An exposed strand edge poses a double chemical problem: its backbone offers hydrogen bonds that demand precise alignment, while the side chains around it call for complementary shape and charge. On molybdenum cofactor guanylyltransferase from Neisseria, such an edge lies among helices bearing both nonpolar and charged groups. A 63-residue minibinder was varied against this site. All structures and binding effects were computed rather than measured, with a model's assessment of the interface deciding each comparison.

Target sequence: MALNALILAGGQGSRMGGCDKGLAMYEGAAFIDHIIRRLNVPCAQVAVSANRNQAEYAKRVPLVFGDLPAYQNCGPLAALASAAETVLADVDWLLVVPCDTLHLPQDLCGRLMAAAKQNPGCRAFYAATETHRHHGVMLVHTDLLGSVAAYLDAGGRSIRGWLREHRARAVYFPNEAEFRNYNTLQDMENPHA

Starting binder: MPPFTIYVSPNASEELRRQIRRLIERLERRARRDPGAGRRVIEVYDSNGRLIYSAIYSPRRRR

Structure prediction before any mutation:
């Protein structure tokens, strides 16, 4: 079962004060470096979706791409629609994570891939805990990537709505703290809050 | 129309570089088969901002 990974470094979280959050420093390393270390996946390629600082991201991962021109300003699903036009679509599965979830579970990939193996009719999975559904942390079959453009063209924008349309299944993880998003300077100054 | 932009690390494997060349060739063939589908430019850069490849492609708006 072949797997690629995509880190979402574009969109709404990066517009506060002009800061590119994926390159912000936390405990001596950029957010993106924390994510790469935590993924610990046997994937063929790791890519970043980013609409700025693309050359800087390309120093850290082998592949970086921006949003397709047709889907600029369409939110994070633009990254998935754009991935369909890259080499990421050439293998069966794509793991997608945000750039601001710095403590992702070490078994994230293993748990999501196990769910895919156990549910052969299901093409999309997302991480959840007992208290929250983390739709930005997902495993999707690349056969679905072509549907993202149609969803956007019809006016859809939310990841949750797209996942629901494709009957995505939740995969449960026990520790909510591993899904904490670091979205502000306050979060970085108080990392255990 | 702005291009669709891809960046490839200078440390990217030769296999990834070959995959990108095949992708560009595939997109160009798709554009030739459907000349009425609108045209976009794909550009591939290295991490120093140097243009490596450029191609014309037709996006898949009917799917």

In the starting design, the first lead, binder residues T5, Y7 and S9 formed backbone hydrogen bonds with target G66, V64 and P62. Binder F4 lay against a patch including target F65 and L68. The binder's helix added packing through L16, Q19 and L23, while its R26 and R30 formed salt bridges with target D90 and E85.

Changing Q to R at position 19 made predicted affinity much lower. The helix glutamine had rested against target V87, and the variant could not be placed reliably. Arginine is longer and positively charged, but the original contact alone did not explain the loss.

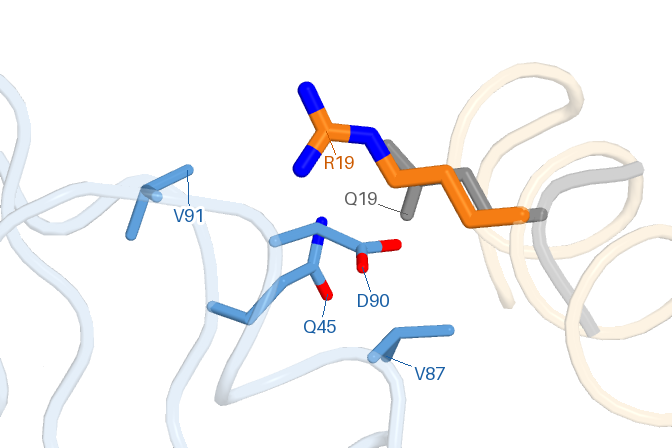
Q to R at position 19 is shown near target V87 and D90, with the old side chain gray, the new one orange and target residues blue. Only one of the repeated predictions is pictured each time, with dashes for its possible hydrogen bonds; the description keeps to bonds found in a majority of the models.

The next design combined V to I at position 8 with A to Y at position 12 and ranked far worse. Both original residues had only grazed target P62, and no dependable complex emerged afterward. Added bulk may have crowded this region, though neither substitution was isolated.

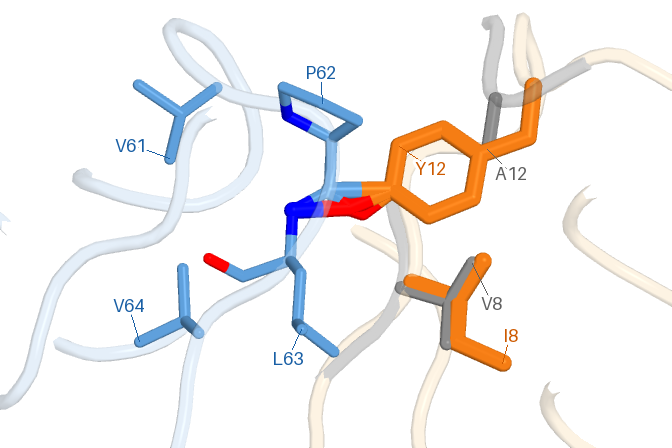
V to I at position 8 and A to Y at position 12 appear beside target V61, P62, L63 and V64.

Y to R at position 7, paired with L to F at position 23, was predicted to diminish binding sharply. Binder Y7 had covered target Q54 and A55, while binder L23 met target T86 and V87. Two packing sites changed at once, and the binding mode became uncertain.

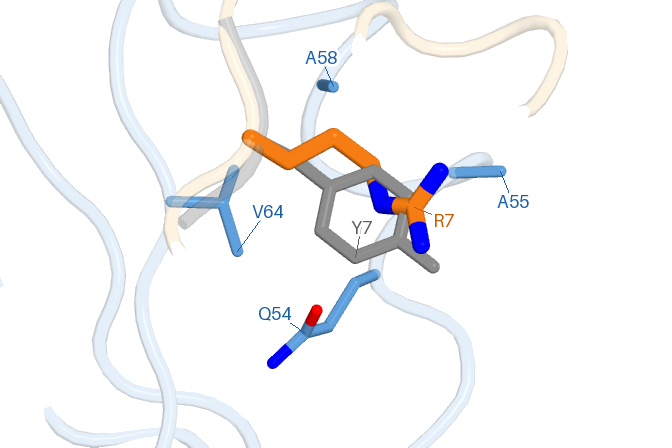
Y to R at position 7 is drawn with target Q54, A55, A58 and V64.

Together, T to V at position 5, R to G at position 40 and Y to E at position 53 were predicted to be beneficial. Binder V5 kept the backbone bond to target G66, and the other two positions had no persistent target contact before or after. Valine suits strands, and the binder became more negative, but the contacts did not reveal what helped. All three substitutions entered the current lead.

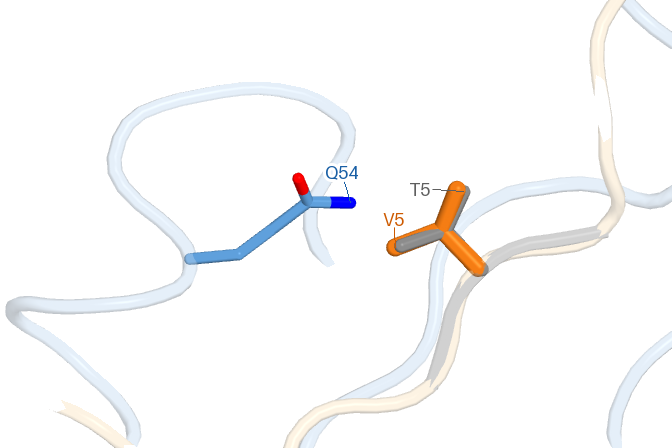
T to V at position 5 is shown with target Q54.

A design carrying P to V at position 2, V to R at position 8 and Q to E at position 19 was far inferior by the score. Binder P2 had brushed target P69 and Q72, binder V8 had skimmed target P62, and binder Q19 had met target V87. The new charges may have been hard to accommodate, but no trustworthy structure was available to check this.

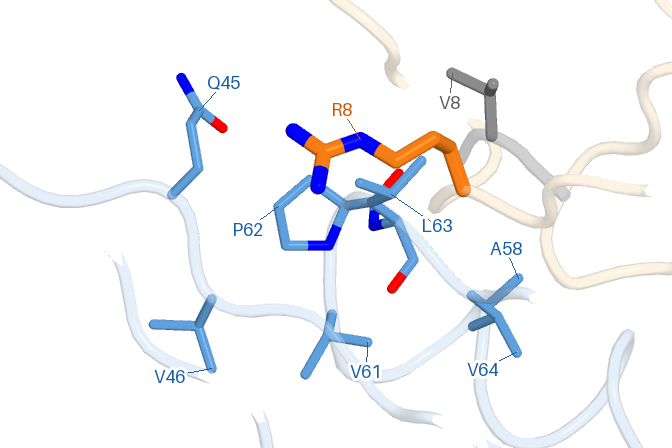
V to R at position 8 is overlaid on the earlier pose near target P62, L63 and V64.

Substituting S to A at position 58 was predicted to be neutral. Neither residue consistently reached the target from this loop, so the hydroxyl appeared dispensable. The current lead kept its serine.

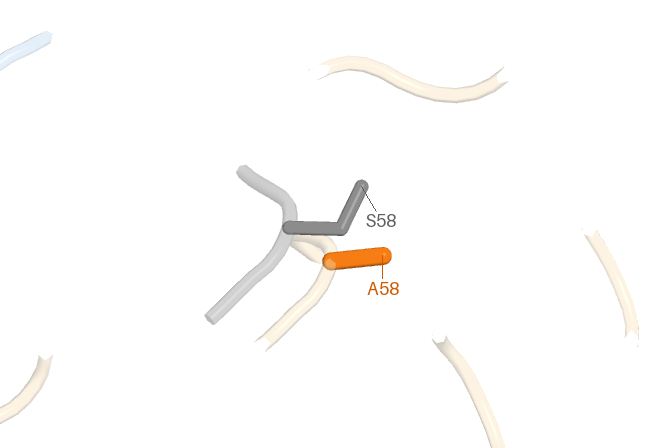
S to A at position 58 is shown with no target residue close enough to draw.

With P to L at position 10, predicted affinity was higher. This loop position made no lasting target contact in either form, but binder I20 now met target V87 and binder S47 reached target K59. Removing proline's backbone constraint may have let the binder settle differently. L10 was carried forward.

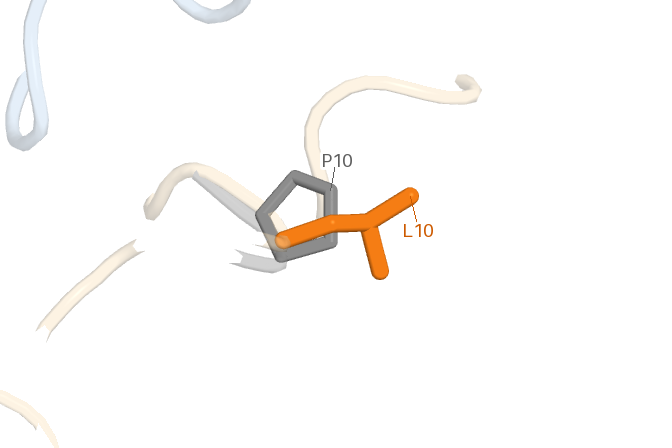
P to L at position 10 appears with no target residue within drawing range.

F to M at position 4 with S to N at position 47 ranked far worse than the current lead. Methionine retained the phenylalanine's contacts with target L68, S82 and E85 and added F65, while asparagine kept target A58 but lost K59. Elsewhere, binder Y7 lost target A58, and binder R60 gained a hydrogen bond to the backbone of target A84. The new contacts evidently did not compensate for what was disturbed.

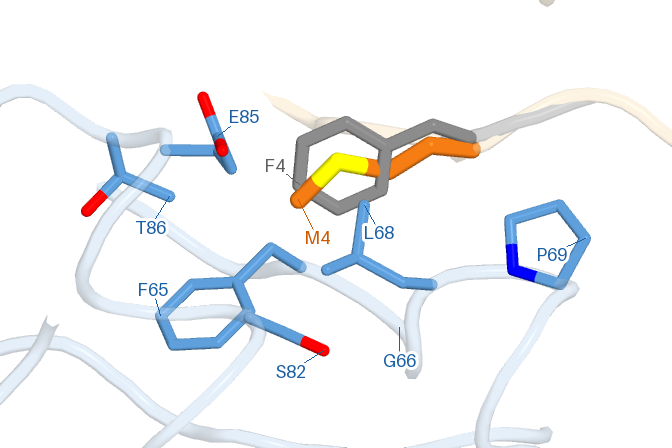
F to M at position 4 is shown among target F65, L68, S82 and E85.

Changing I to F at position 6 left predicted affinity about the same. Isoleucine had made only glancing contacts, whereas the ring lay against target F65 and T86. However, binder I20 lost target V87, suggesting that one contact was traded for another. The substitution was not retained.

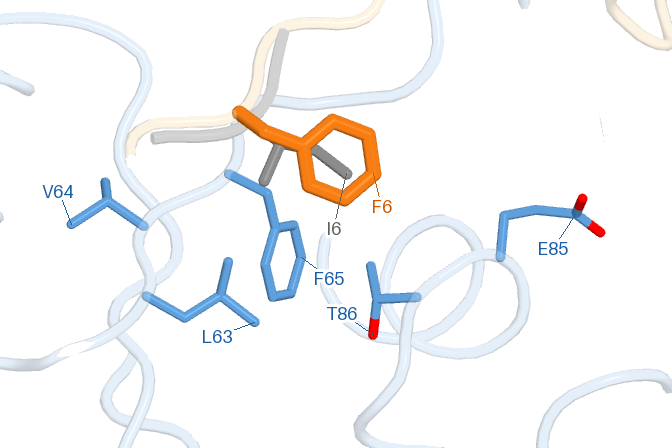
I to F at position 6 is drawn beside target L63, V64, F65 and T86.

A to V at position 12 was predicted to be strongly deleterious. Valine pressed against target P62, which alanine had scarcely reached, but binder Y7, Q19 and S47 lost their respective contacts with target A58, V87 and K59. The branched side chain may have acted as a wedge, improving local packing while displacing other parts of the binder.

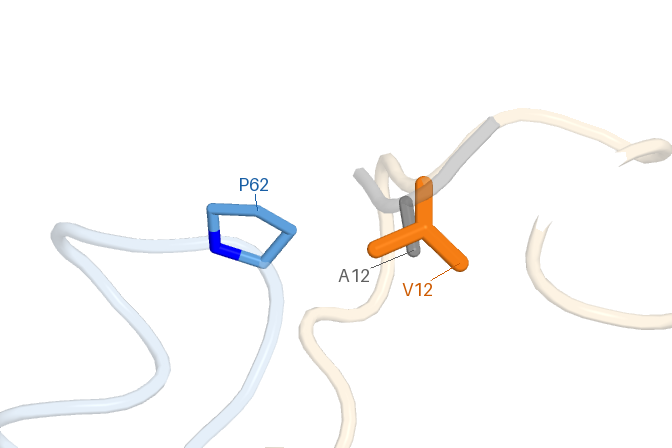
A to V at position 12 appears next to target P62.

Combining I to R at position 6, L to A at position 23 and Y to A at position 57 gave much lower predicted affinity. Binder I6 had lain lightly along the target strand, binder L23 against target E85, T86 and V87, and binder Y57 against target L68. The variant had no convincing placement, plausibly because it removed nonpolar surface while putting a charge near the paired strands.

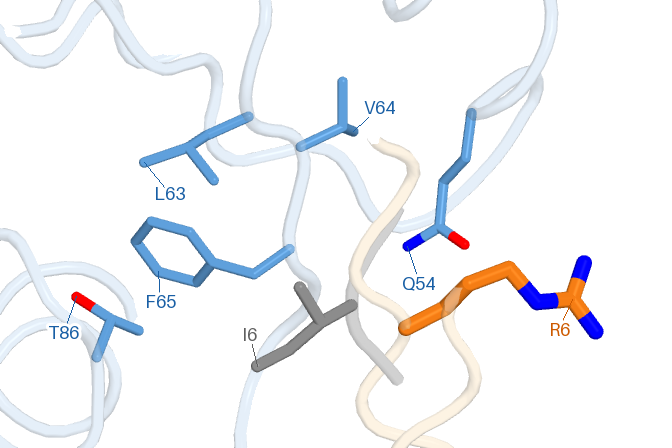
I to R at position 6 is shown with target L63, V64, F65 and T86.

F to M at position 4, this time with S to D at position 47, was inferior by the score. Methionine again added target F65, and binder Y7 again lost target A58, but aspartate preserved the serine's contacts with target A58 and K59. The penalty was smaller than with asparagine, perhaps because a negative side chain better suited the nearby lysine.

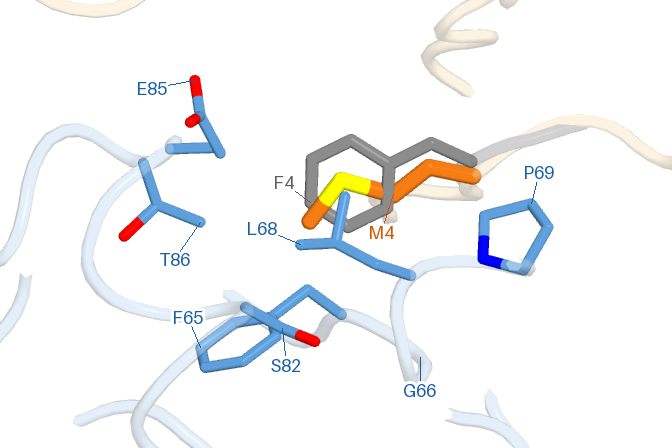
F to M at position 4 is drawn against target F65, L68, S82 and E85.

On its own, Y to R at position 7 ranked far worse. The tyrosine had packed against target Q54, A55 and A58 while its backbone bonded to target V64; with arginine, no reliable complex formed in the model. Since arginine can make the same backbone bond, the loss probably reflected exchanging a flat ring for a flexible, charged chain.

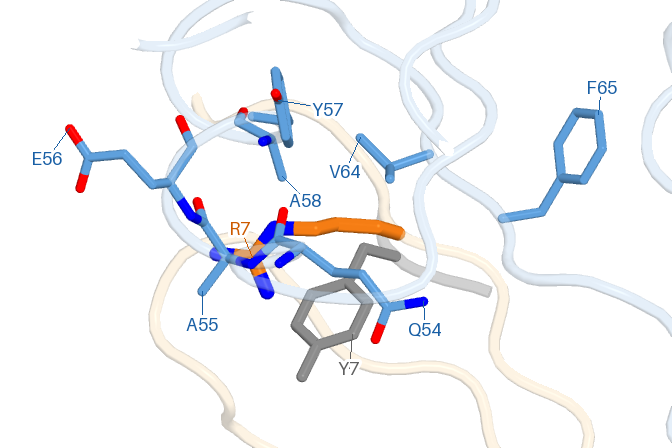
Y to R at position 7 is superimposed on the earlier pose beside target Q54, A55, A58 and V64.

P to M at position 2, V to N at position 5 and S to I at position 9 were jointly predicted to diminish binding greatly. Binder P2 had been peripheral, but binder V5 had paired with target G66, and binder S9 had bonded to the backbones of target A58 and P62. The variant's position was unresolved. Isoleucine lacks serine's hydroxyl and asparagine favors strands less than valine, so either could have undermined the pairing.

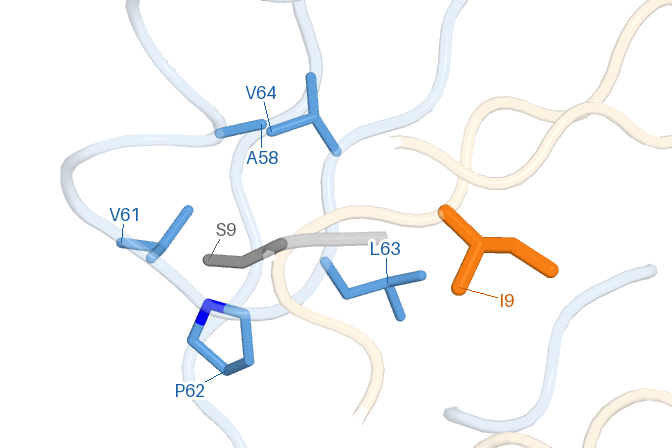
S to I at position 9 is laid onto the earlier pose near target A58, V61 and P62.

The design with L to M at position 27 ranked about level with the current lead and was not adopted. Methionine lay against target E85, which leucine had only brushed. Extra nonpolar contact with this charged residue apparently offered little.

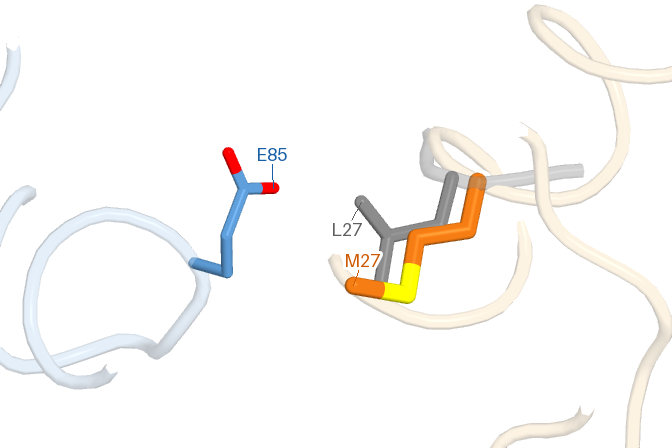
L to M at position 27 appears beside target E85.

Q to R at position 19 together with I to V at position 20 was predicted to boost binding, and both joined the current lead. Arginine maintained contact with target V87, while the smaller valine largely withdrew from it. Binder Y57 gained a hydrogen bond to target E85, and binder F4 lost target S82. The same arginine had fared badly in the starting design. Trimming its neighbor may have made room, but the substitutions inherited in between could also have mattered.

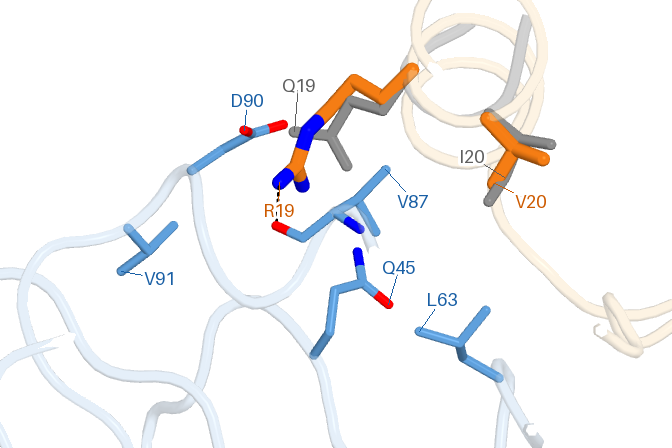
Q to R at position 19 and I to V at position 20 are shown near target L63, V87 and D90.

With V to E at position 8, predicted affinity was much lower. Valine had lightly touched target P62 and L63; glutamate grazed only P62, and binder Y57 lost its hydrogen bond to target E85. A carboxylate may have been costly beside these nonpolar residues, even with so little direct contact.

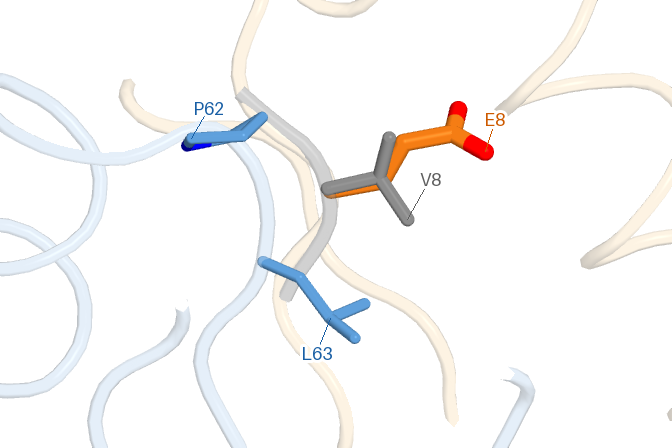
V to E at position 8 is drawn with target P62 and L63.

Y to R at position 7, repeated in the current lead, was again predicted to be strongly deleterious. Tyrosine had still covered target Q54, A55 and A58 and paired with target V64, and its replacement left no credible binding mode. The altered helix had apparently made the ring no less important.

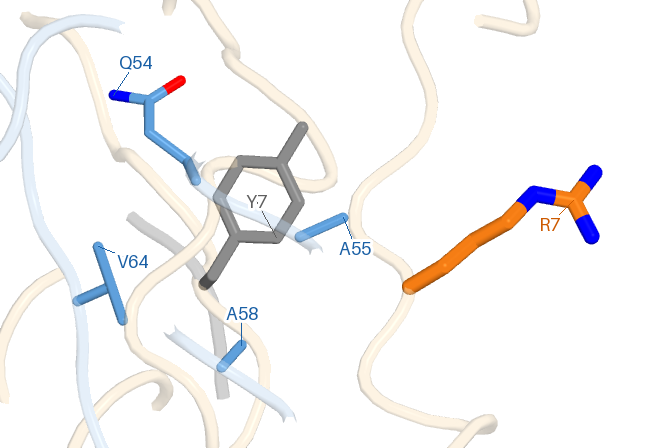
Y to R at position 7 is overlaid on the earlier pose with target Q54, A55, A58 and V64.

The best design overall carried V5, L10, R19, V20, G40 and E53. It ranked far better than the start, and its interface was predicted with confidence.

Final binder: MPPFVIYVSLNASEELRRRVRRLIERLERRARRDPGAGRGVIEVYDSNGRLIESAIYSPRRRR

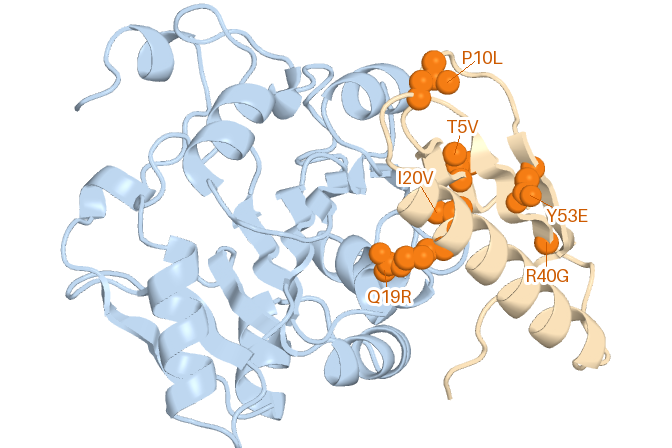
The final complex is shown with the target pale blue, the binder pale orange and side chains that differ from the start as orange spheres.

For this target, the predictions favored a binder whose backbone at positions 5, 7 and 9 paired with target G66, V64 and P62. Around that pairing, they favored an aromatic Y7 over target Q54, A55 and A58, a small hydrogen-bonding S9, and the rings of F4 and Y57 against target L68, although only Y7 among these was tested alone. On the binder's helix, the preferred design set nonpolar L16 against target P62 and L23 against target T86 and V87, with binder R19 beside a compact V20. Binder R26 complemented target D90, and binder R30 and R60 complemented target E85.

The predictions disfavored arginine at binder position 7, charge at position 8, extra bulk at position 12 and the designs with methionine at position 4. They rewarded preserving the fit across the whole interface more consistently than adding a contact at any one spot.